# Editing a nanobody against a barrier-to-autointegration factor-like protein

A tryptophan sits on a helix of the barrier-to-autointegration factor-like protein, its broad ring flanked by a leucine and acidic side chains. It belongs to the mostly helical site faced by this series of variants of a 117-residue nanobody. All structures and binding effects here were predicted by computer, and none should be taken as an experimental result.

Target: MSSTSQKHRNFVSEPMGDKPVTALSGIGEVLGERLERQGFDKAYVVLGQFLLLRKDEELFTEWLKDTTHANVHQADSCTQCLRDWCNAFL

Starting nanobody: QLQLVESGGGLVQAGGSLRLSCTASGSVVSMGWFRQGPGKEREFVAVIIVGSGITYYVDSVKGRFTISRDNAKNTLYLQMNSLKSEDTAVYYCAALQPLGGTVKLYWGKGTRVTVSS

The two are predicted to dock like this:
């Protein structure tokens, strides 16, 4: 049984809508601002990137770390969040 | 709405080179190349992040293929060197476009690359 945050559970429990990137587990204001600078200003755009990469979790995690300077925990949290959301709704 | 127009495919001998291009008709945040070989699923080849210029490749093409982009022309390139028969595929341009309220992933029609021994 894996441990997940309340932020993770909140995100994966409902359709994504127009949520900001800071709704994604592991993504706070600082990392969110870095994503926004690259044109990834909503959670759904980050989902689009995940789908473009064919849900390759290692590649997506690498992109997150390169783009946001996230530590491994932050990047893995976001990747798991998107994986679980996709499993629930796609 | 976004138009992706690929070109540059053809028949080439093993060990040869080809350069693919793809012109996008609008603003995008990521662009990439995918390929589908005979009887296979479409697979990732390479991607470039428009804002940062950072690139990623599938392992099988590292050192042989180079993805690049001319931002002024909104044109994506794939330089393919040291081609192998296993590289035979239809190559597709893909682009990720944010729109107000949504995001769309667009695909080109593809350009055929045949590598003969």
């Amino acid at each position: 049984m894996s441990s997940t945050s309340q932020k993770h559970r909140n995100f994966v429990s409902e359709p994504m809508g127009d949520k900001p990137v800071t709704a994604l587990s592991g993504i706070g204001e600082v990392l969110g601002e870095r994503l926004e600078r690259q044109g990834f200003d909503k959670a759904y755009v980050v989902l689009g990137q995940f789908l473009l990469l064919r849900k390759d979790e290692e590649l997506f995690t690498e992109w997150l770390k390169d783009t946001t300077h996230a530590n491994v925990h932050q990047a893995d949290s976001c990747t798991q969040c998107l994986r679980d959301w996709c499993n629930a709704f796609l | 709405q976004l138009q992706l127009v690929e070109s540059g495919g053809g028949l080439v001998q093993a060990g040869g080179s080809l350069r693919l291009s793809c012109t996008a008709s609008g603003s995008v945040v990521s662009m990439g190349w995918f390929r589908q070989g005979p009887g296979k699923e479409r697979e990732f080849v390479a991607v470039i992040i428009v804002g940062s210029g950072i690139t990623y490749y599938v392992d099988s093409v590292k050192g042989r293929f180079t993805i690049s982009r001319d931002n002024a022309k909104n044109t994506l390139y794939l330089q393919m060197n040291s081609l192998k028969s296993e590289d035979t595929a239809v190559y597709y341009c893909a682009a990720l476009q944010p729109l107000g309220g949504t995001v769309k992933l667009y695909w080109g029609k593809g350009t055929r690359v045949t590598v003969s021994s």

Numbering runs sequentially along each chain and follows no antibody scheme. At the start, the binder's Ile49 and Tyr56 lay against that tryptophan, target Trp63, while binder Leu96, Pro98, Val103 and Leu105 covered the target helix from Tyr44 to Leu52.

Each step made one edit to the template, meaning the best design so far. An edit was carried forward only if it improved predicted binding.

## Step 1: Thr102Val

Binder Thr102, in the third binding loop, only grazed target Tyr44. Changing it to valine appeared to impair binding in the model. Valine, which has a methyl in place of the hydroxyl, stayed just as marginal, but binder Leu105 lost its packing on target Leu52. The cost may have been indirect.

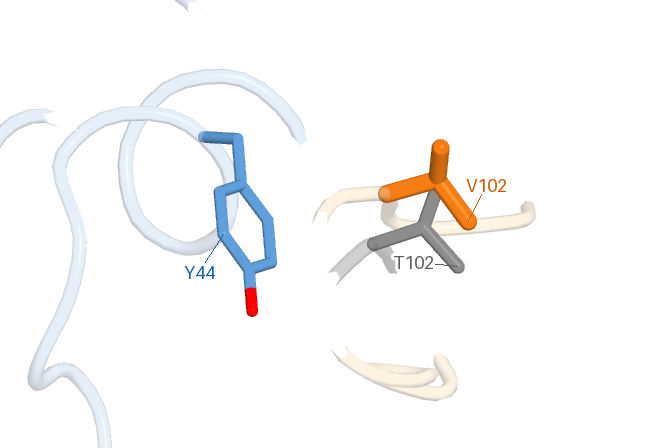
Thr102Val beside target Tyr44, with the old side chain in gray, the new one in orange and the target in blue. Here and below, any dashes link polar atoms that lie close in one sampled model; the text counts only contacts that most of the models share.

## Step 2: Gly101Ile

The backbone of binder Gly101 formed a hydrogen bond to target Tyr44. The Gly101Ile variant was predicted to bind less strongly. Isoleucine hardly reached the tyrosine, and the backbone bond passed to binder Gly100. A branched residue may have restricted a loop shape that glycine adopted easily.

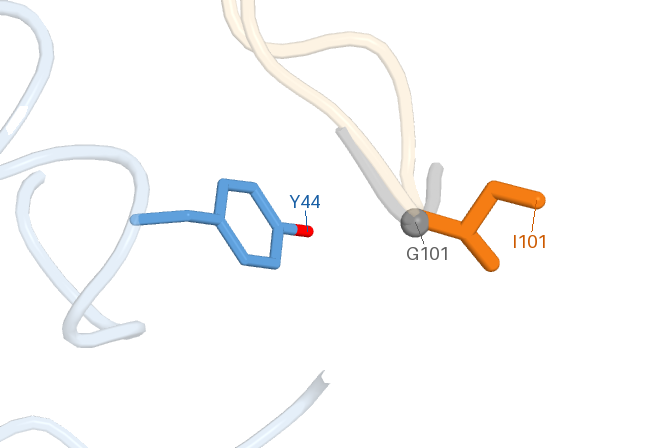
Gly101Ile, shown with target Tyr44.

## Step 3: Tyr56Phe

Binder Tyr56 rested against target Leu59, Glu62 and Trp63 and hydrogen-bonded to target Asp66. The predicted outcome of Tyr56Phe was a gain of affinity, and the variant became the template.

Phenylalanine kept those neighbors and traded the hydrogen bond for packing against Asp66. Binder Ile49 also reached target Gln38, while binder Pro98 eased off target Val45. A hydroxyl must shed water to enter an interface, and this one may not have repaid that cost.

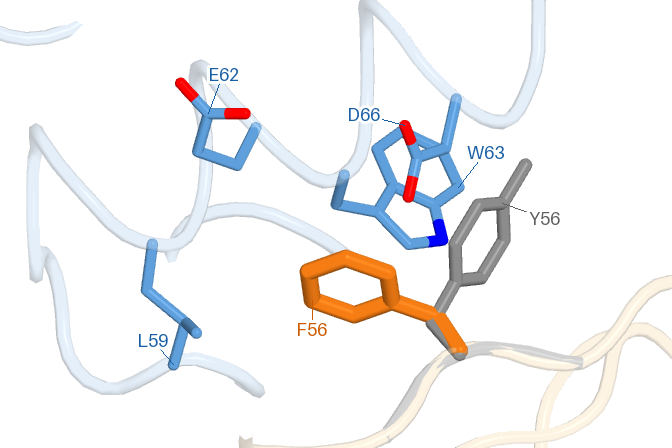
Tyr56Phe among target Leu59, Glu62, Trp63 and Asp66, with the old binder laid onto the new pose.

## Step 4: Ile49Ser

Binder Ile49 now touched target Gln38, Phe40 and Trp63. In the model, Ile49Ser looked like a better binder than the template, and it was carried forward. Serine gave up the aromatic contacts but both packed against and hydrogen-bonded to Gln38, which binder Ser52 now leaned on too. A small polar residue seemed to suit the glutamine's amide better than a bulky hydrocarbon did.

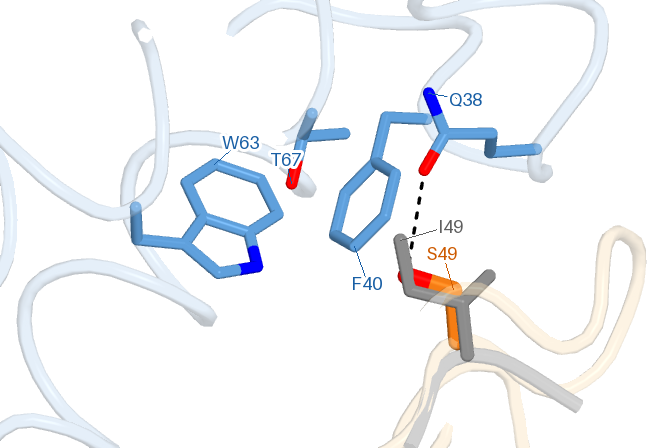
Ile49Ser with target Gln38, Phe40, Trp63 and Thr67.

## Step 5: Leu96Glu

Binder Leu96 sat against target Gly48 and Gln49. The model suggested that Leu96Glu enhanced recognition of the target, so it joined Ile49Ser + Tyr56Phe in the template.

Glutamate lay along target Val45 and Gly48 and hydrogen-bonded to the backbone of Gln49. Binder Val29, Val103 and Leu105 gained contact with target Val45, Gly48 and Leu51, respectively, although binder Phe34 left target Leu52. Glutamate's carbon stem probably preserved packing while its tip supplied a polar anchor.

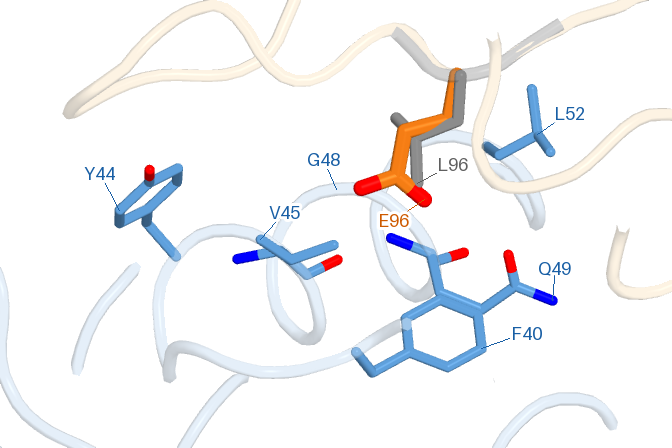
Leu96Glu with target residues including Val45, Gly48 and Gln49.

## Step 6: Phe56Tyr

This edit returned the hydroxyl to binder Phe56, which contacted target Leu59, Glu62, Trp63 and Asp66. As modeled, it appeared to impair binding severely. Tyrosine held only Leu59 and Glu62, without its earlier bond to Asp66, and binder Ser49 and Ile54 stopped packing against target Gln38. The hydroxyl may have kept the ring from seating fully, a larger penalty in this template than in step 3.

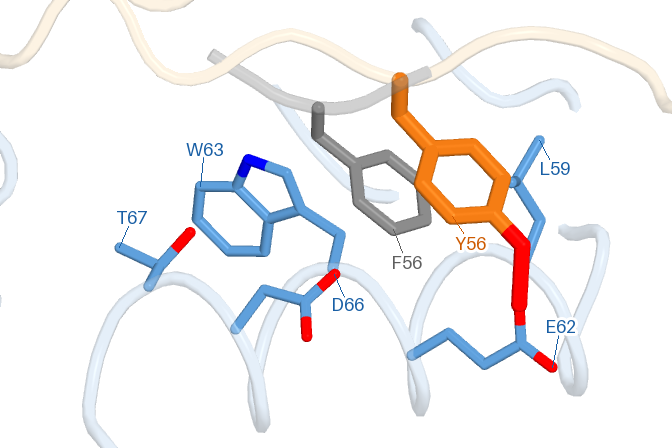
Phe56Tyr with target Leu59, Glu62, Trp63, Asp66 and Thr67.

## Step 7: Ser30Thr

Binder Ser30 made a hydrogen bond to target Gln49. The Ser30Thr variant was predicted to bind much less strongly. Threonine kept the bond and added contact with target Leu52, but packing was lost between binder Phe34 and target Arg54, and between binder Ser49 and target Gln38. The extra methyl may have nudged the whole binder, though the local contacts did not explain so large a drop.

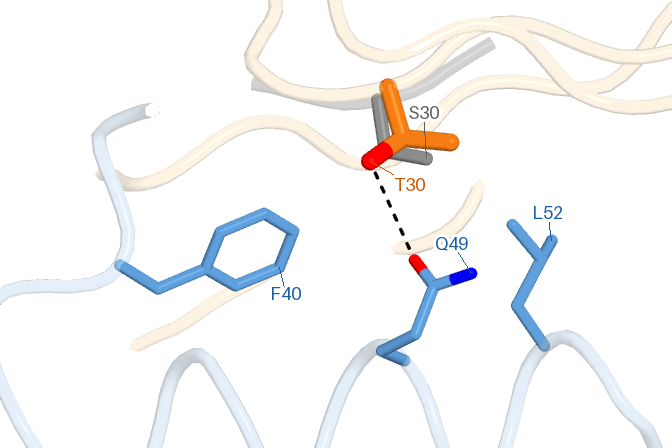
Ser30Thr near target Phe40, Gln49 and Leu52.

## Step 8: Val103Leu

Binder Val103 nestled against target Tyr44 and Gly48. For Val103Leu, the prediction was a large loss of affinity. The model could not place the variant reliably, so no new contacts could be read. Leucine is hydrophobic too but reaches farther, which suggested limited room against the helix.

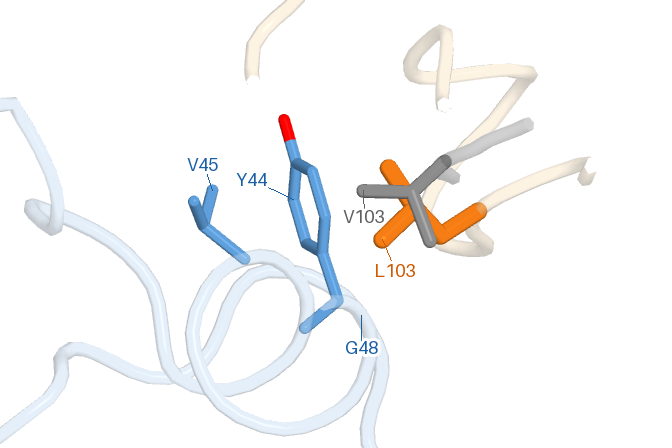
Val103Leu with target Tyr44, Val45 and Gly48.

## Step 9: Ser52Gly

Binder Ser52, in the second binding loop, leaned on target Gln38. The modeled Ser52Gly variant looked like a much worse binder than the template. Glycine made no lasting contact. The backbones of binder Gly53 and Ile54 bonded to Gln38 instead, while binder Val29, Ser49 and Glu96 each lost some packing. A more flexible loop may have rearranged at the expense of the wider interface.

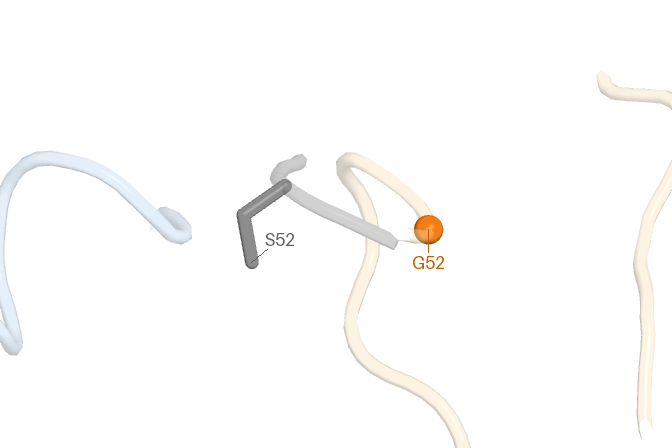
Ser52Gly, with the old binder laid onto the new pose and no target residue close enough to draw.

## Step 10: Phe56Met

The ring of binder Phe56 spanned target Leu59, Glu62, Trp63 and Asp66. The model suggested that methionine here greatly hindered recognition. It lost Asp66 while keeping the others, and the backbone hydrogen bond between binder Arg42 and target Arg54 disappeared. A flexible chain probably could not stand in for a flat, rigid ring.

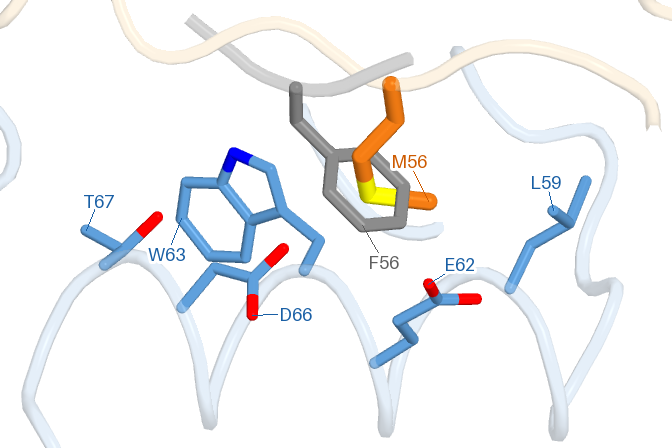
Phe56Met among target Leu59, Glu62, Trp63, Asp66 and Thr67.

## Step 11: Pro98Val

Binder Pro98 only brushed target Val45. Modeled with valine there, the design appeared to bind about as well, and the template kept its proline. Valine packed against target Tyr44 and Val45, but binder Gly101 lost its bond to the former and binder Val29 its contact with the latter. Gains and losses seemed to cancel.

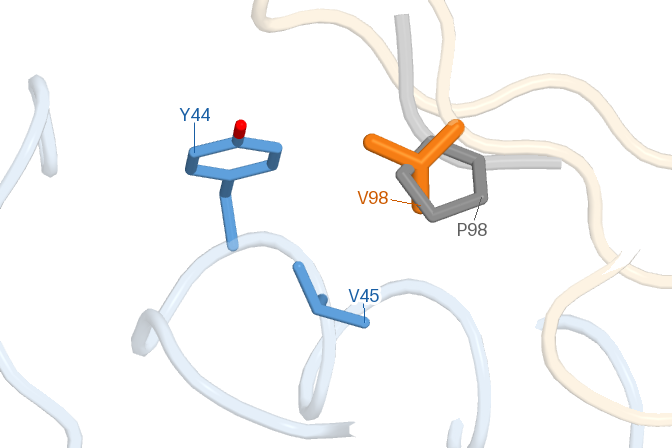
Pro98Val beside target Tyr44 and Val45.

## Step 12: Phe56Val

Here a short, branched side chain replaced binder Phe56 at the target's Leu59, Glu62, Trp63 and Asp66 patch. The variant was predicted to bind far less strongly. Valine touched only Glu62 and Trp63, and was probably too small to bridge the patch. New hydrogen bonds from binder Ser49 to target Trp63 and from binder Ser52 to target Gln38 apparently did not compensate.

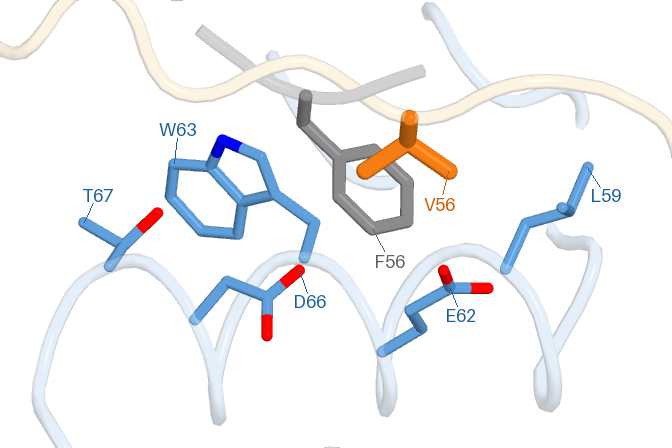
Phe56Val with target Leu59, Glu62, Trp63, Asp66 and Thr67.

## Step 13: Leu105Asp

Binder Leu105 lay against target Leu51 and Leu52. The computed outcome for Leu105Asp was a steep loss of affinity. No dependable bound arrangement emerged. The likely problem was a charge facing leucines, which offer nothing to replace the water around a carboxylate.

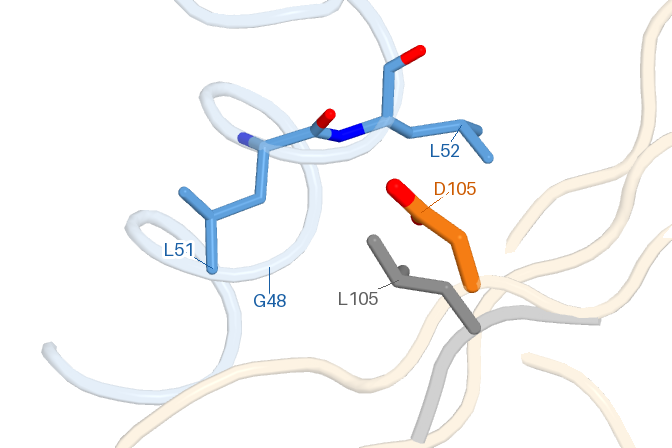
Leu105Asp near target Gly48, Leu51 and Leu52, with the variant laid onto the earlier design's pose.

## Step 14: Phe56Ile

Isoleucine took the place of binder Phe56, the neighbor of target Leu59, Glu62, Trp63 and Asp66. In the prediction, this looked like a far worse binder than the template. Like valine, isoleucine retained just Glu62 and Trp63, and binder Ser49 and Ile54 lost their packing on target Gln38. Hydrophobicity without the ring's shape seemed insufficient.

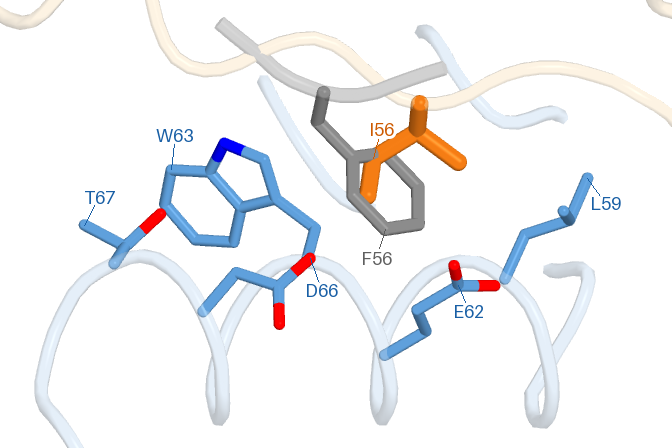
Phe56Ile alongside target Leu59, Glu62, Trp63, Asp66 and Thr67.

## Step 15: Glu96Asp

Binder Glu96 touched target Val45 and Gly48 and bonded to the backbone of target Gln49. The model suggested that Glu96Asp hindered recognition. Aspartate merely skimmed target Gly48, Gln49 and Leu52, with no hydrogen bond. It carries the same charge on a chain one carbon shorter, so reach probably mattered.

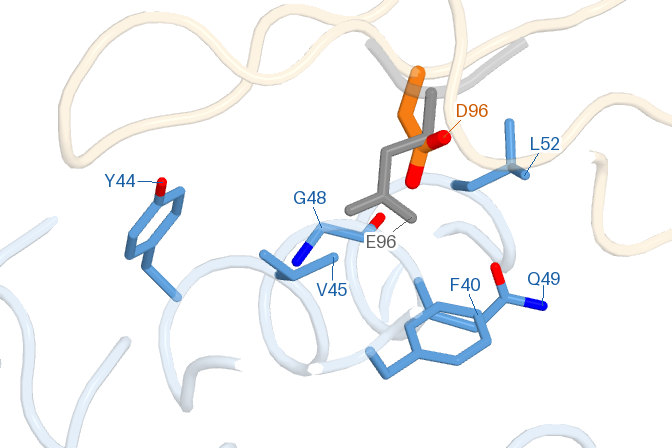
Glu96Asp with target residues including Val45, Gly48, Gln49 and Leu52.

## Step 16: Val47Met

Binder Val47 made only glancing contact with target Gln49, Leu52 and Trp63. Methionine at this position appeared to impair modeled binding. It pressed against all of them and target Leu53 as well, but binder Phe34 lost target Arg54. Filling this space may have crowded a neighboring part of the interface.

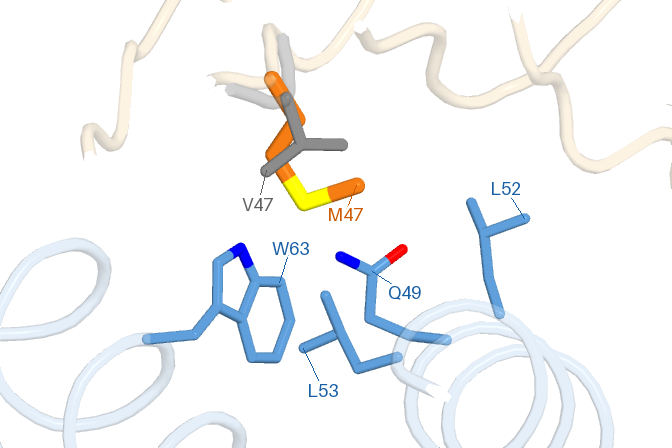
Val47Met among target Gln49, Leu52, Leu53 and Trp63.

## Step 17: Ser49Glu

In the template, binder Ser49 rested on target Gln38. The Ser49Glu variant was predicted to bind much more weakly. Glutamate left Gln38 for target Phe40, Trp63 and Thr67, hydrogen-bonding to the tryptophan. Burying a charge among aromatic rings may have cost more than the bond returned. Together with step 4, this pointed to a preference for a small residue.

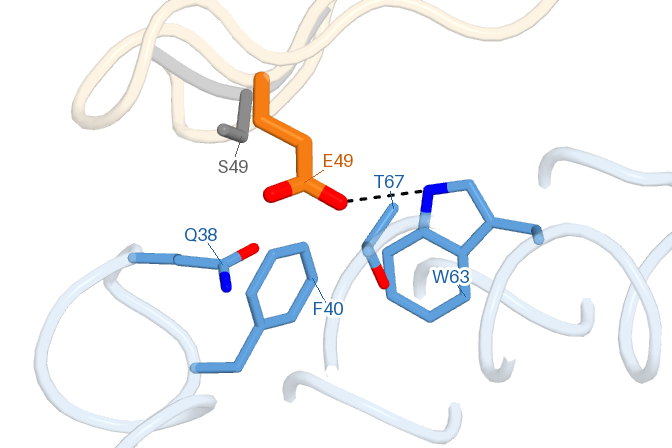
Ser49Glu with target Gln38, Phe40, Trp63 and Thr67.

## Step 18: Val103Arg

Arginine replaced binder Val103, which sat against target Tyr44 and Gly48. The predicted result was a major loss of affinity. As with leucine, the model found no convincing way to seat the binder. Both replacements were larger than valine, so size was the simplest shared explanation, with charge a possible extra burden.

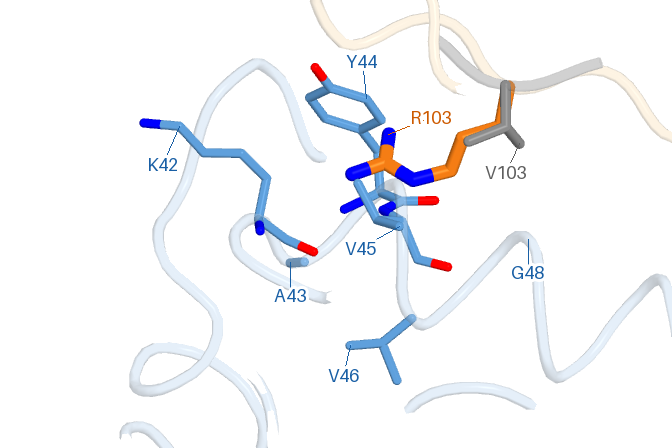
Val103Arg near target residues including Tyr44, Val45 and Gly48, with the variant laid onto the earlier design's pose.

## Step 19: Glu96Pro

Binder Glu96 reached across target Val45 and Gly48 to the backbone of target Gln49. With proline there, the modeled design looked like a much poorer binder than the template. Proline contacted target Gly48 and Leu52 but made no hydrogen bond, and binder Gly101 and Val103 both lost their hold on target Tyr44. Besides removing the polar anchor, its rigid ring probably reshaped the loop.

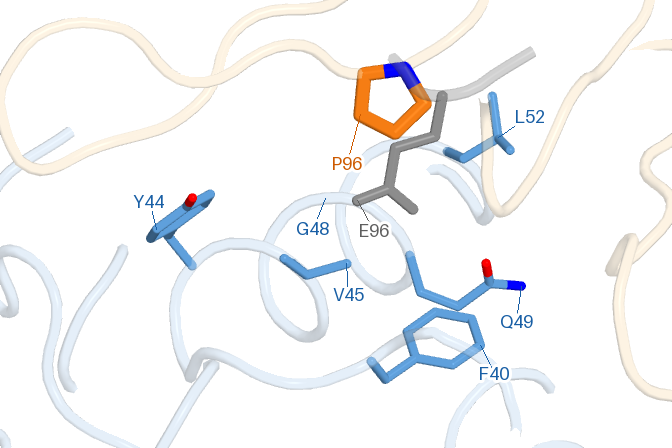
Glu96Pro with target residues including Tyr44, Gly48, Gln49 and Leu52.

## Ile49Ser + Tyr56Phe + Leu96Glu

The best design of the series carried Ile49Ser + Tyr56Phe + Leu96Glu. It was predicted to bind far better than the starting nanobody, and its interface was modeled with confidence.

Final nanobody: QLQLVESGGGLVQAGGSLRLSCTASGSVVSMGWFRQGPGKEREFVAVISVGSGITFYVDSVKGRFTISRDNAKNTLYLQMNSLKSEDTAVYYCAAEQPLGGTVKLYWGKGTRVTVSS

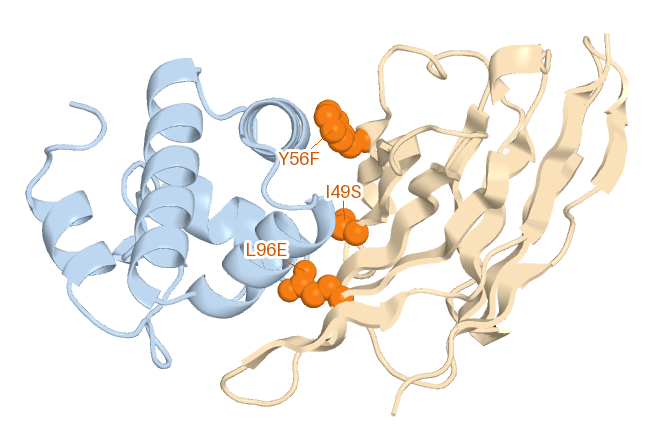
The whole final complex, with the target in pale blue, the binder in pale orange and the side chains of Ile49Ser + Tyr56Phe + Leu96Glu as orange spheres.

## What this target wants from a binder

At the patch around target Trp63, the predictions favored phenylalanine at binder position 56, ahead of tyrosine, methionine, valine and isoleucine. Beside target Gln38, they favored small polar side chains, with serine at binder positions 49 and 52.

Along the target helix from Tyr44 to Leu52, the preferred binder had a glutamate at 96 long enough to reach the target backbone, a glycine at 101, a compact valine at 103 and a hydrophobic leucine at 105. Serine was favored over threonine at binder position 30, and threonine over valine at 102, while 98 accepted either proline or valine.

The predictions argued against extra bulk at binder positions 30, 47, 49 and 103, acidic residues at 49 and 105, glycine at 52 and proline at 96. Several of those edits added local contacts and still lowered predicted binding, so the side chain to favor is one that fits its own patch while leaving the rest of the interface well seated.